Mutating a minibinder against a bacterial DUF86 domain-containing protein

The target is a DUF86 domain-containing protein from bacteria.

Target sequence: MSKHDYRVTLRQIEEYAGRAQEICAGKTLDELVGDWQATLALERALEILGEAVKRLPNDLRNRYTQVEWRAIAGMRDRLIHGYDSIKHEILWNAVHEQLPTLQVTIQQMLDDLESDDTR

Starting binder sequence: ELEALKRVLRRADERLARLMGGDSEEDEDILDTIGFLMYEAYVRAVLHPSGESLFDRFLRYFRELMRENGMDADLVERIIREAREEELRRQ

Here is the predicted structure of the unmutated complex.
């Protein structure tokens, strides 16, 4: 799969990481859990995010080891198959601990792909 | 202690990927699932301190999560323990 195909996927990751952060913005964990609409939106955003991460090739992901790619991808599988058993505190921690690094890294990956093209 | 556990888990993930990765979409899905269960166990271990060491708390939660998901933890736990032994030798 060519690196140009990955730009679309990287932008999708960036978009849904941003949406997940916006859903949680200004909320405590208790406020999120008490808002069933926000909780469902967060779960769907994280599912889409994880699905997009699964489409990235391993050799690309392995160049940016600051991101826990398998944890993010596996969250999608957990949400699909274990929806009622997953604790929202784990999702909340993923949004706050992992997504800021992911977003910075996605921009770095996009920048790196653009530089490779011009060289 | 916290940073050491993160290094152990990264090393374990790399070993798992070499052992199982790239053979099929099902194998990649299994590796992704294990990766998230390791993350979930890590978060639980950090948020719920006890008299156990951080590593022992992590392993207890990880075994519980693997069992809850119908997966046998024995192989992955062996790999995690081997990664920990390597970490201790480097210290």
């Amino acid at each position: 799969m060519s690196k140009h195909d990955y730009r679309v996927t990287l932008r999708q990751i960036e978009e849904y990481a941003g949406r997940a952060q916006e859903i949680c913005a200004g909320k405590t964990l208790d406020e999120l859990v008490g808002d069933w609409q926000a909780t469902l939106a967060l779960e769907r955003a994280l599912e889409i995010l994880g699905e997009a991460v699964k489409r990235l090739p391993n050799d690309l992901r392995n160049r940016y080891t600051q991101v826990e790619w398998r944890a993010i991808a596996g969250m999608r599988d957990r949400l699909i198959h274990g929806y009622d058993s997953i604790k929202h505190e784990i999702l909340w921690n993923a949004v706050h601990e992992q997504l800021p690094t992911l977003q910075v890294t996605i921009q770095q990956m996009l920048d790196d792909l653009e530089s490779d093209d011009t060289r | 202690e916290l940073e050491a556990l993160k290094r152990v888990l990264r090393r374990a993930d790399e070993r798992l990927a070499r052992l199982m990765g790239g053979d099929s979409e099902e194998d990649e899905d299994i590796l992704d699932t294990i990766g998230f269960l390791m993350y979930e166990a890590y978060v639980r271990a950090v948020l719920h301190p006890s008299g156990e060491s951080l590593f022992d708390r992590f392993l207890r939660y990880f075994r519980e999560l693997m069992r809850e998901n119908g997966m046998d933890a024995d192989l992955v736990e062996r790999i995690i323990r081997e990664a920990r032994e390597e970490e201790l030798r480097r210290q």

Every structure and binding outcome here is a computed prediction, and none has been measured in an experiment.

1. Would we regret ordering a binder with leucine 31 to isoleucine and phenylalanine 36 to tyrosine? Probably, since predicted binding gets much worse. In the binder's second helix, Ile31 still rests against target Arg70. Tyr36 keeps the phenylalanine's contacts with target Ala71, Gly74, Met75, Arg78 and Ile90 but loses Ile86. A hydroxyl may be unwelcome in this largely nonpolar patch, though either mutation could be responsible.

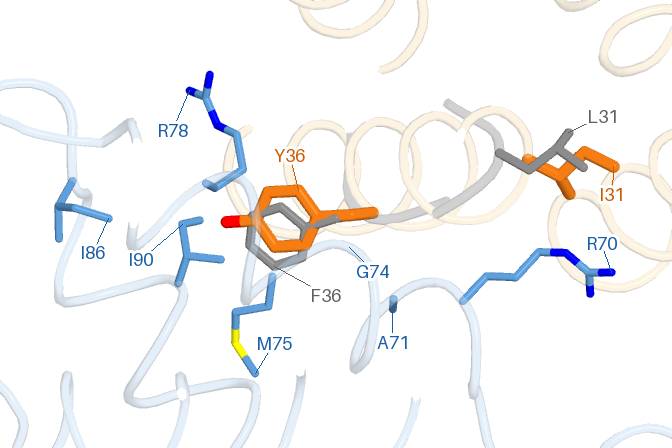
Leucine 31 to isoleucine and phenylalanine 36 to tyrosine near target Arg70, Met75, Arg78 and Ile86, with old side chains gray, new ones orange and target residues blue. Only one of the repeated predictions is pictured each time, with dashes for its possible hydrogen bonds; the text goes by what most predictions agree on, which may be fewer bonds.

2. How would arginine 10 to methionine, glutamate 40 to valine and valine 43 to isoleucine change the interaction? The prediction is that they weaken it greatly. Binder position 10, in the first helix, only grazes the target either way, and position 43 keeps touching target Ile90 and Asn93. Val40 trades a salt bridge to target Arg78 for contact with Tyr83. That makes it a suspect, but the three mutations cannot be separated.

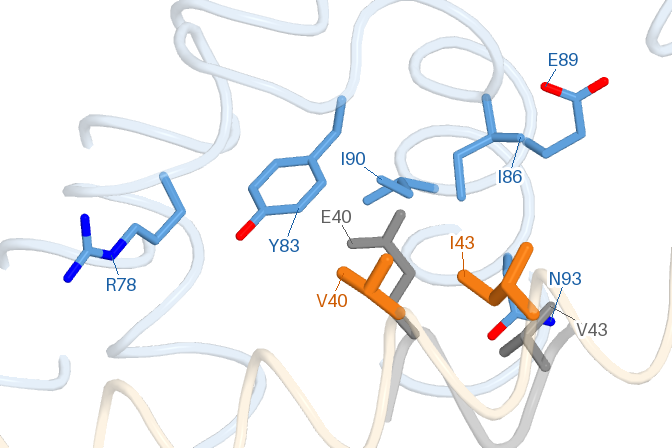
Glutamate 40 to valine and valine 43 to isoleucine, with target Arg78, Tyr83, Ile90 and Asn93.

3. Is the aspartate 32 to asparagine variant a tighter or a looser binder than the working design? Looser, by prediction. The binder's Asp32 forms salt bridges with target Lys54 and Arg70, whereas asparagine keeps only a hydrogen bond to Arg70 and the contact with Ala73. Removing the charge also ends a likely repulsion from target Asp77, but the two bridges appear to be worth more.

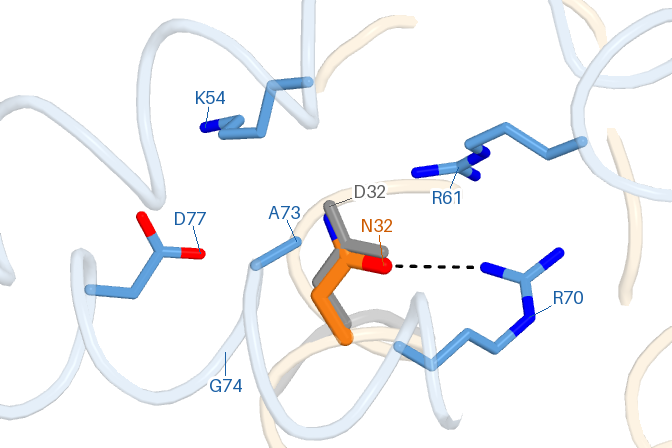
Aspartate 32 to asparagine, with target Lys54, Arg70, Ala73 and Asp77.

4. Is threonine 33 to leucine an order we would regret? No, it improves predicted binding and enters the working design. The binder's threonine only brushes target Gly74 and Asp77, and leucine adds an equally light touch on Arg78. Such faint contacts hardly explain the gain. Leucine favors helices more than threonine does, so it may steady the binder's second helix.

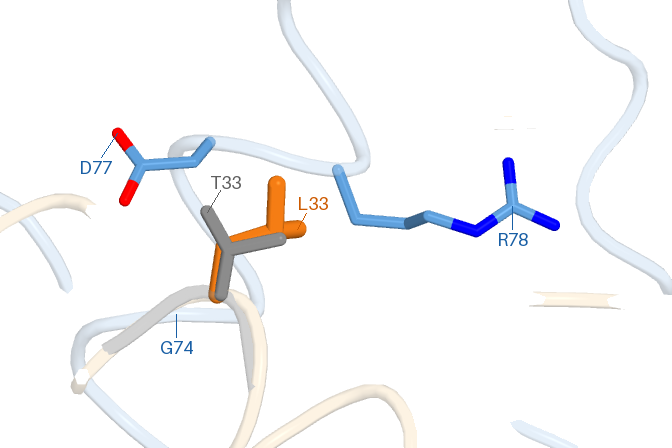
Threonine 33 to leucine, with target Gly74, Asp77 and Arg78.

5. What does phenylalanine 36 to tyrosine do to the interaction on its own? It is predicted to weaken it. As in round 1, the binder's ring loses target Ile86 and keeps its other neighbors. Elsewhere, binder Asn69 gains a hydrogen bond to target Arg78, while binder Arg44 comes near the like charge of target Lys87. The tyrosine is costly by itself, plausibly because its hydroxyl is hard to accommodate here.

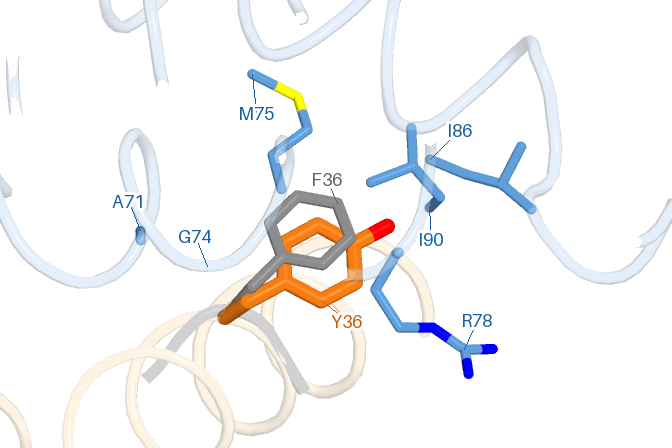
Phenylalanine 36 to tyrosine, with target Ala71, Gly74, Met75, Arg78, Ile86 and Ile90.

6. Does leucine 65 to isoleucine make a tighter or a looser binder? Neither, as predicted affinity about matches the working design, which keeps its leucine. From the binder's third helix, Leu65 just reaches target Arg78, and isoleucine makes no lasting contact. Binder Tyr39 and Tyr42 gain hydrogen bonds to target Glu97 without a net benefit. Position 65 seems peripheral to the interface.

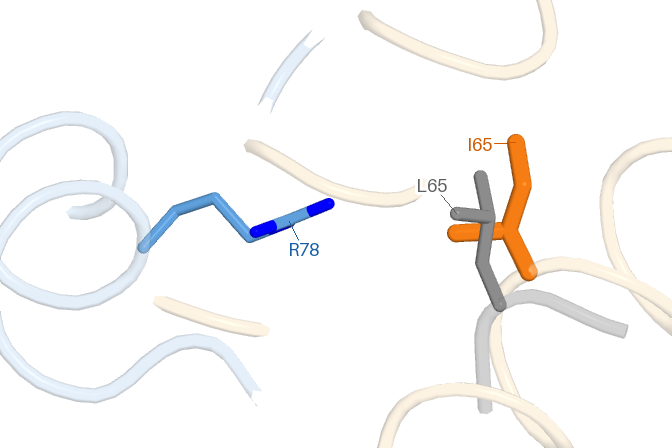
Leucine 65 to isoleucine, with target Arg78.

7. Would we be sorry to have ordered glutamate 40 to tryptophan? Probably, for modelled binding falls sharply. The binder's new ring lies against target Arg78, Ile86 and Ile90, but it cannot form the glutamate's salt bridge with Arg78. Touching more of the target is evidently not enough. Together with the valine in round 2, this suggests that the site prefers a polar or charged side chain.

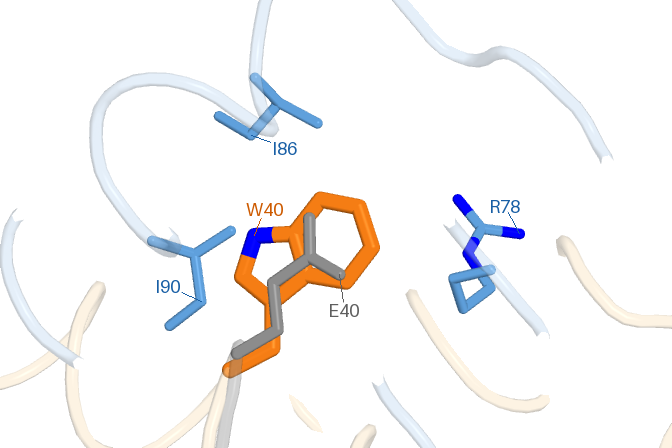
Glutamate 40 to tryptophan, with target Arg78, Ile86 and Ile90.

8. How would lysine 6 to arginine and aspartate 13 to glutamine affect the interaction? They are predicted to strengthen it, and both join the working design. Both sit in the binder's first helix. Arg6 forms a salt bridge with Glu68 in a target loop, where lysine had no stable partner, while Gln13 gives up a faint contact with target Arg70. The bridge is a plausible cause, but the credit belongs to the pair.

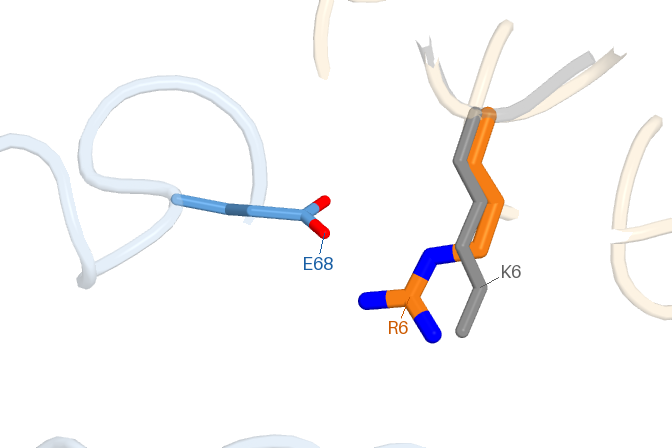
Lysine 6 to arginine, with target Glu68.

9. Is the aspartate 32 to glutamate variant tighter or looser? It is predicted to be far looser. The variant cannot be placed on the target with confidence, so we cannot say what contacts the binder's glutamate makes. With round 3 in mind, we may infer that pairing with target Lys54 and Arg70 takes both a negative charge and aspartate's short reach.

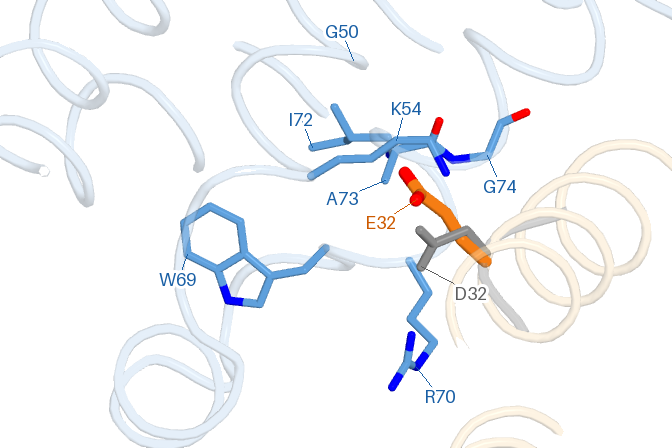
Aspartate 32 to glutamate, with the variant overlaid on the earlier design's pose near target Lys54, Arg70 and Ala73.

10. Would we regret ordering tyrosine 42 to arginine, valine 43 to threonine and leucine 65 to alanine together? No, predicted binding improves, and all three enter the working design. Where binder Tyr42 had no consistent contact, Arg42 forms a salt bridge with target Glu68, and binder Arg6 loses its own. Thr43 keeps valine's contacts with target Ile90 and Asn93, while Ala65 no longer brushes target Arg78. Position 42 may serve Glu68 better, although no mutation here is tested alone.

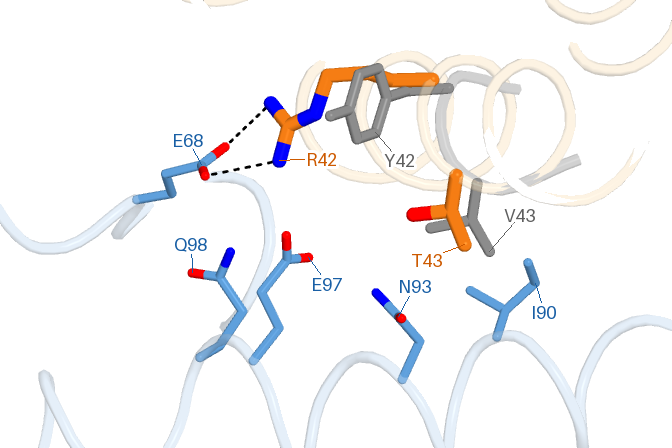
Tyrosine 42 to arginine and valine 43 to threonine, with target Glu68, Ile90 and Asn93.

11. How would glutamate 40 to phenylalanine change the interaction? It would weaken it greatly, according to the prediction. The binder's Phe40 settles against target Ile86 and Ile90, the salt bridge to target Arg78 disappears, and binder Phe36 loses its contact with that arginine too. Hydrophobic replacements small and large have now fared badly, perhaps because they crowd a charged group without offering it a partner.

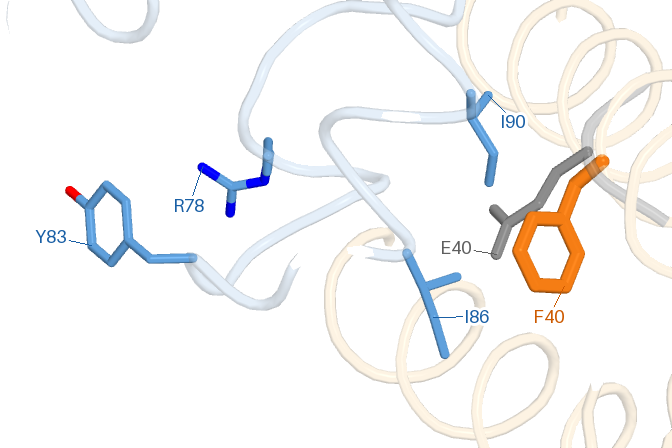
Glutamate 40 to phenylalanine, with target Arg78, Tyr83, Ile86 and Ile90.

12. Does glycine 35 to tyrosine tighten or loosen binding? Neither, since computed affinity stays about level, and the working design keeps glycine. The binder's new ring lies against target Arg70 and Ala71, which glycine hardly reaches. Meanwhile, binder Glu28 loses its hydrogen bond to target Asn58, binder Phe36 loses target Ile90, and binder Tyr39 loses target Ala71. Gains and losses seem to cancel.

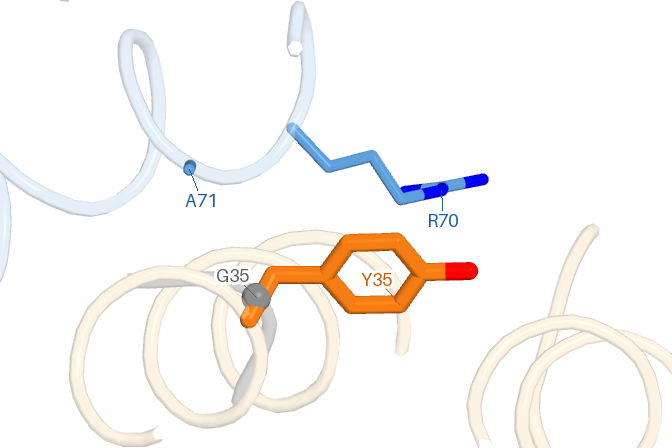
Glycine 35 to tyrosine, with target Arg70 and Ala71.

13. Is the combination of arginine 6 to isoleucine, phenylalanine 36 to tyrosine and leucine 47 to alanine one we would regret? Probably, as predicted binding gets worse. Binder position 6 loses a faint touch on target Glu97, Tyr36 keeps the phenylalanine's neighbors, and Ala47 mostly withdraws from target Glu89. Binder Glu40 also loses its bridge to target Arg78, and binder His48 its hydrogen bond to target Glu89. The tyrosine is suspect after round 5, but the blame may be shared.

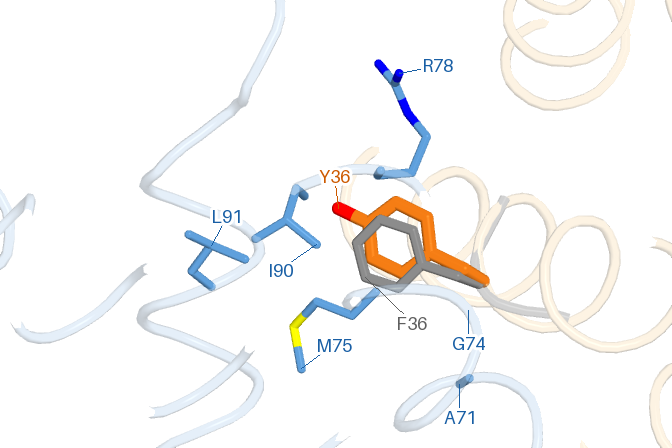
Phenylalanine 36 to tyrosine, with target Ala71, Gly74, Met75, Arg78 and Ile90.

14. How would histidine 48 to arginine alter the interaction? Little or not at all in the prediction, so histidine stays. In this binder loop, arginine turns a hydrogen bond with target Glu89 into a salt bridge, while binder Glu40 loses its bridge to target Arg78. One may offset the other. This also cautions us that the lost bridge alone may not explain the steep declines at position 40.

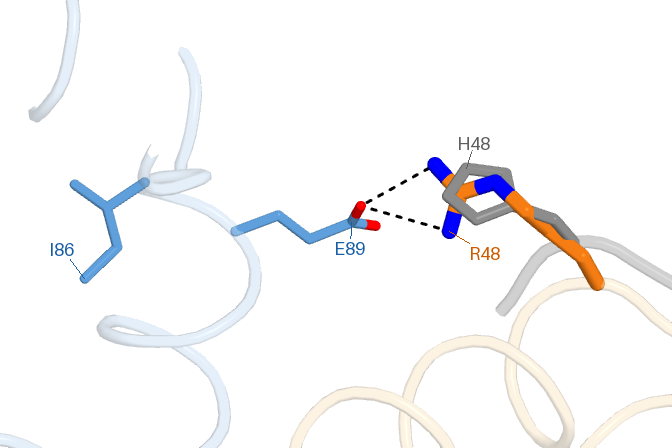
Histidine 48 to arginine, with target Ile86 and Glu89.

15. Do leucine 31 to tryptophan, arginine 42 to lysine and arginine 44 to isoleucine give a tighter or a looser binder? A much looser one, by prediction. Binder Trp31 still leans on target Arg70, and Ile44 makes fuller contact with target Ile90 than arginine did. Lys42 keeps its positive charge yet loses the salt bridge to target Glu68. Arginine's reach may matter there, but the bulky tryptophan or the isoleucine could also be costly.

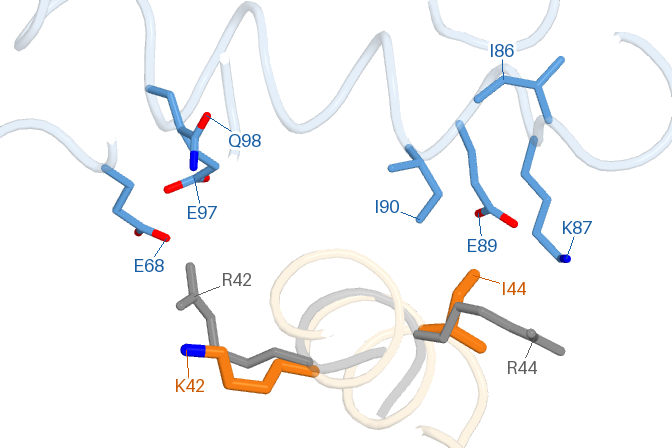
Arginine 42 to lysine and arginine 44 to isoleucine, with target Glu68, Lys87 and Ile90.

16. Would we regret ordering leucine 47 to alanine by itself? Probably, because predicted binding worsens. Late in the binder's second helix, Leu47 rests against target Glu89, which alanine scarcely reaches, and no other contact changes. Even a charged target residue has a hydrocarbon stem to cover, and the leucine likely does that job. This mutation may therefore have contributed to the decline in round 13.

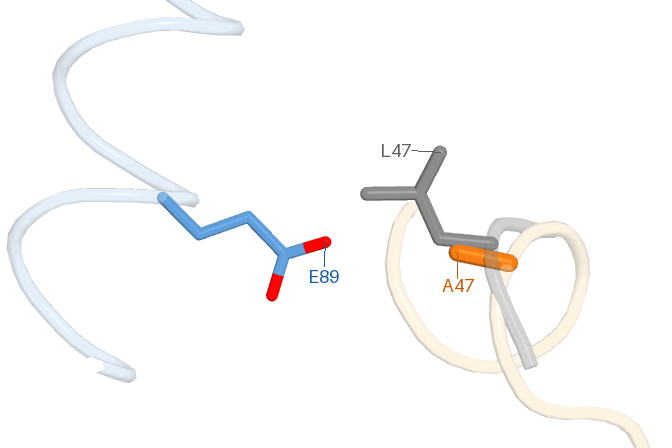
Leucine 47 to alanine, with target Glu89.

The best design overall is the working design from round 10. It carries lysine 6 to arginine, aspartate 13 to glutamine, threonine 33 to leucine, tyrosine 42 to arginine, valine 43 to threonine and leucine 65 to alanine. It is predicted to bind far better than the start, and its interface is modelled with confidence.

Final binder sequence: ELEALRRVLRRAQERLARLMGGDSEEDEDILDLIGFLMYEARTRAVLHPSGESLFDRFLRYFREAMRENGMDADLVERIIREAREEELRRQ

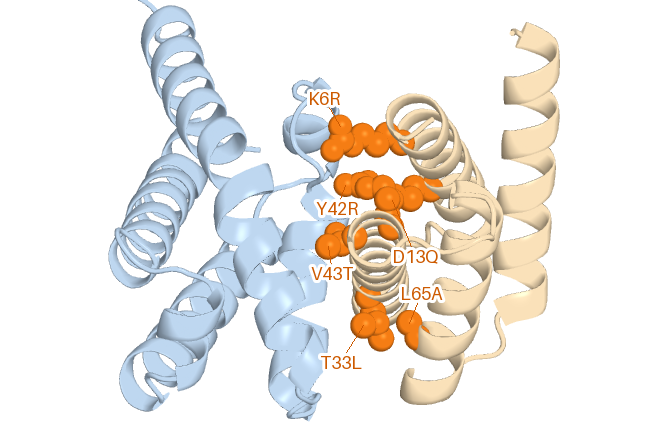
The whole final complex, with the target pale blue, the binder pale orange and the side chains that differ from the start as orange spheres.

So what does this target want? The predictions favor an interface carried by the binder's second helix. At one end, acidic side chains meet the target's Lys54 and Arg70, with aspartate at binder position 32 supported by Glu28 and Asp29. In the middle, they favor phenylalanine at 36 against the target patch around Gly74, Met75 and Ile90, glutamate at 40 beside target Arg78, and leucine at 33. Binder Tyr39 lies against target Ala71, Ile90, Ala94 and Gln98, though it is never varied. Farther along, they favor leucine at 47 against target Glu89, with histidine or arginine at 48. Arginine at 42, facing target Glu68, also looks useful, but that evidence comes only from combined mutations.

The same predictions argue against neutralizing or lengthening binder Asp32, adding a hydroxyl to Phe36, making position 40 hydrophobic, or trimming Leu47 to alanine.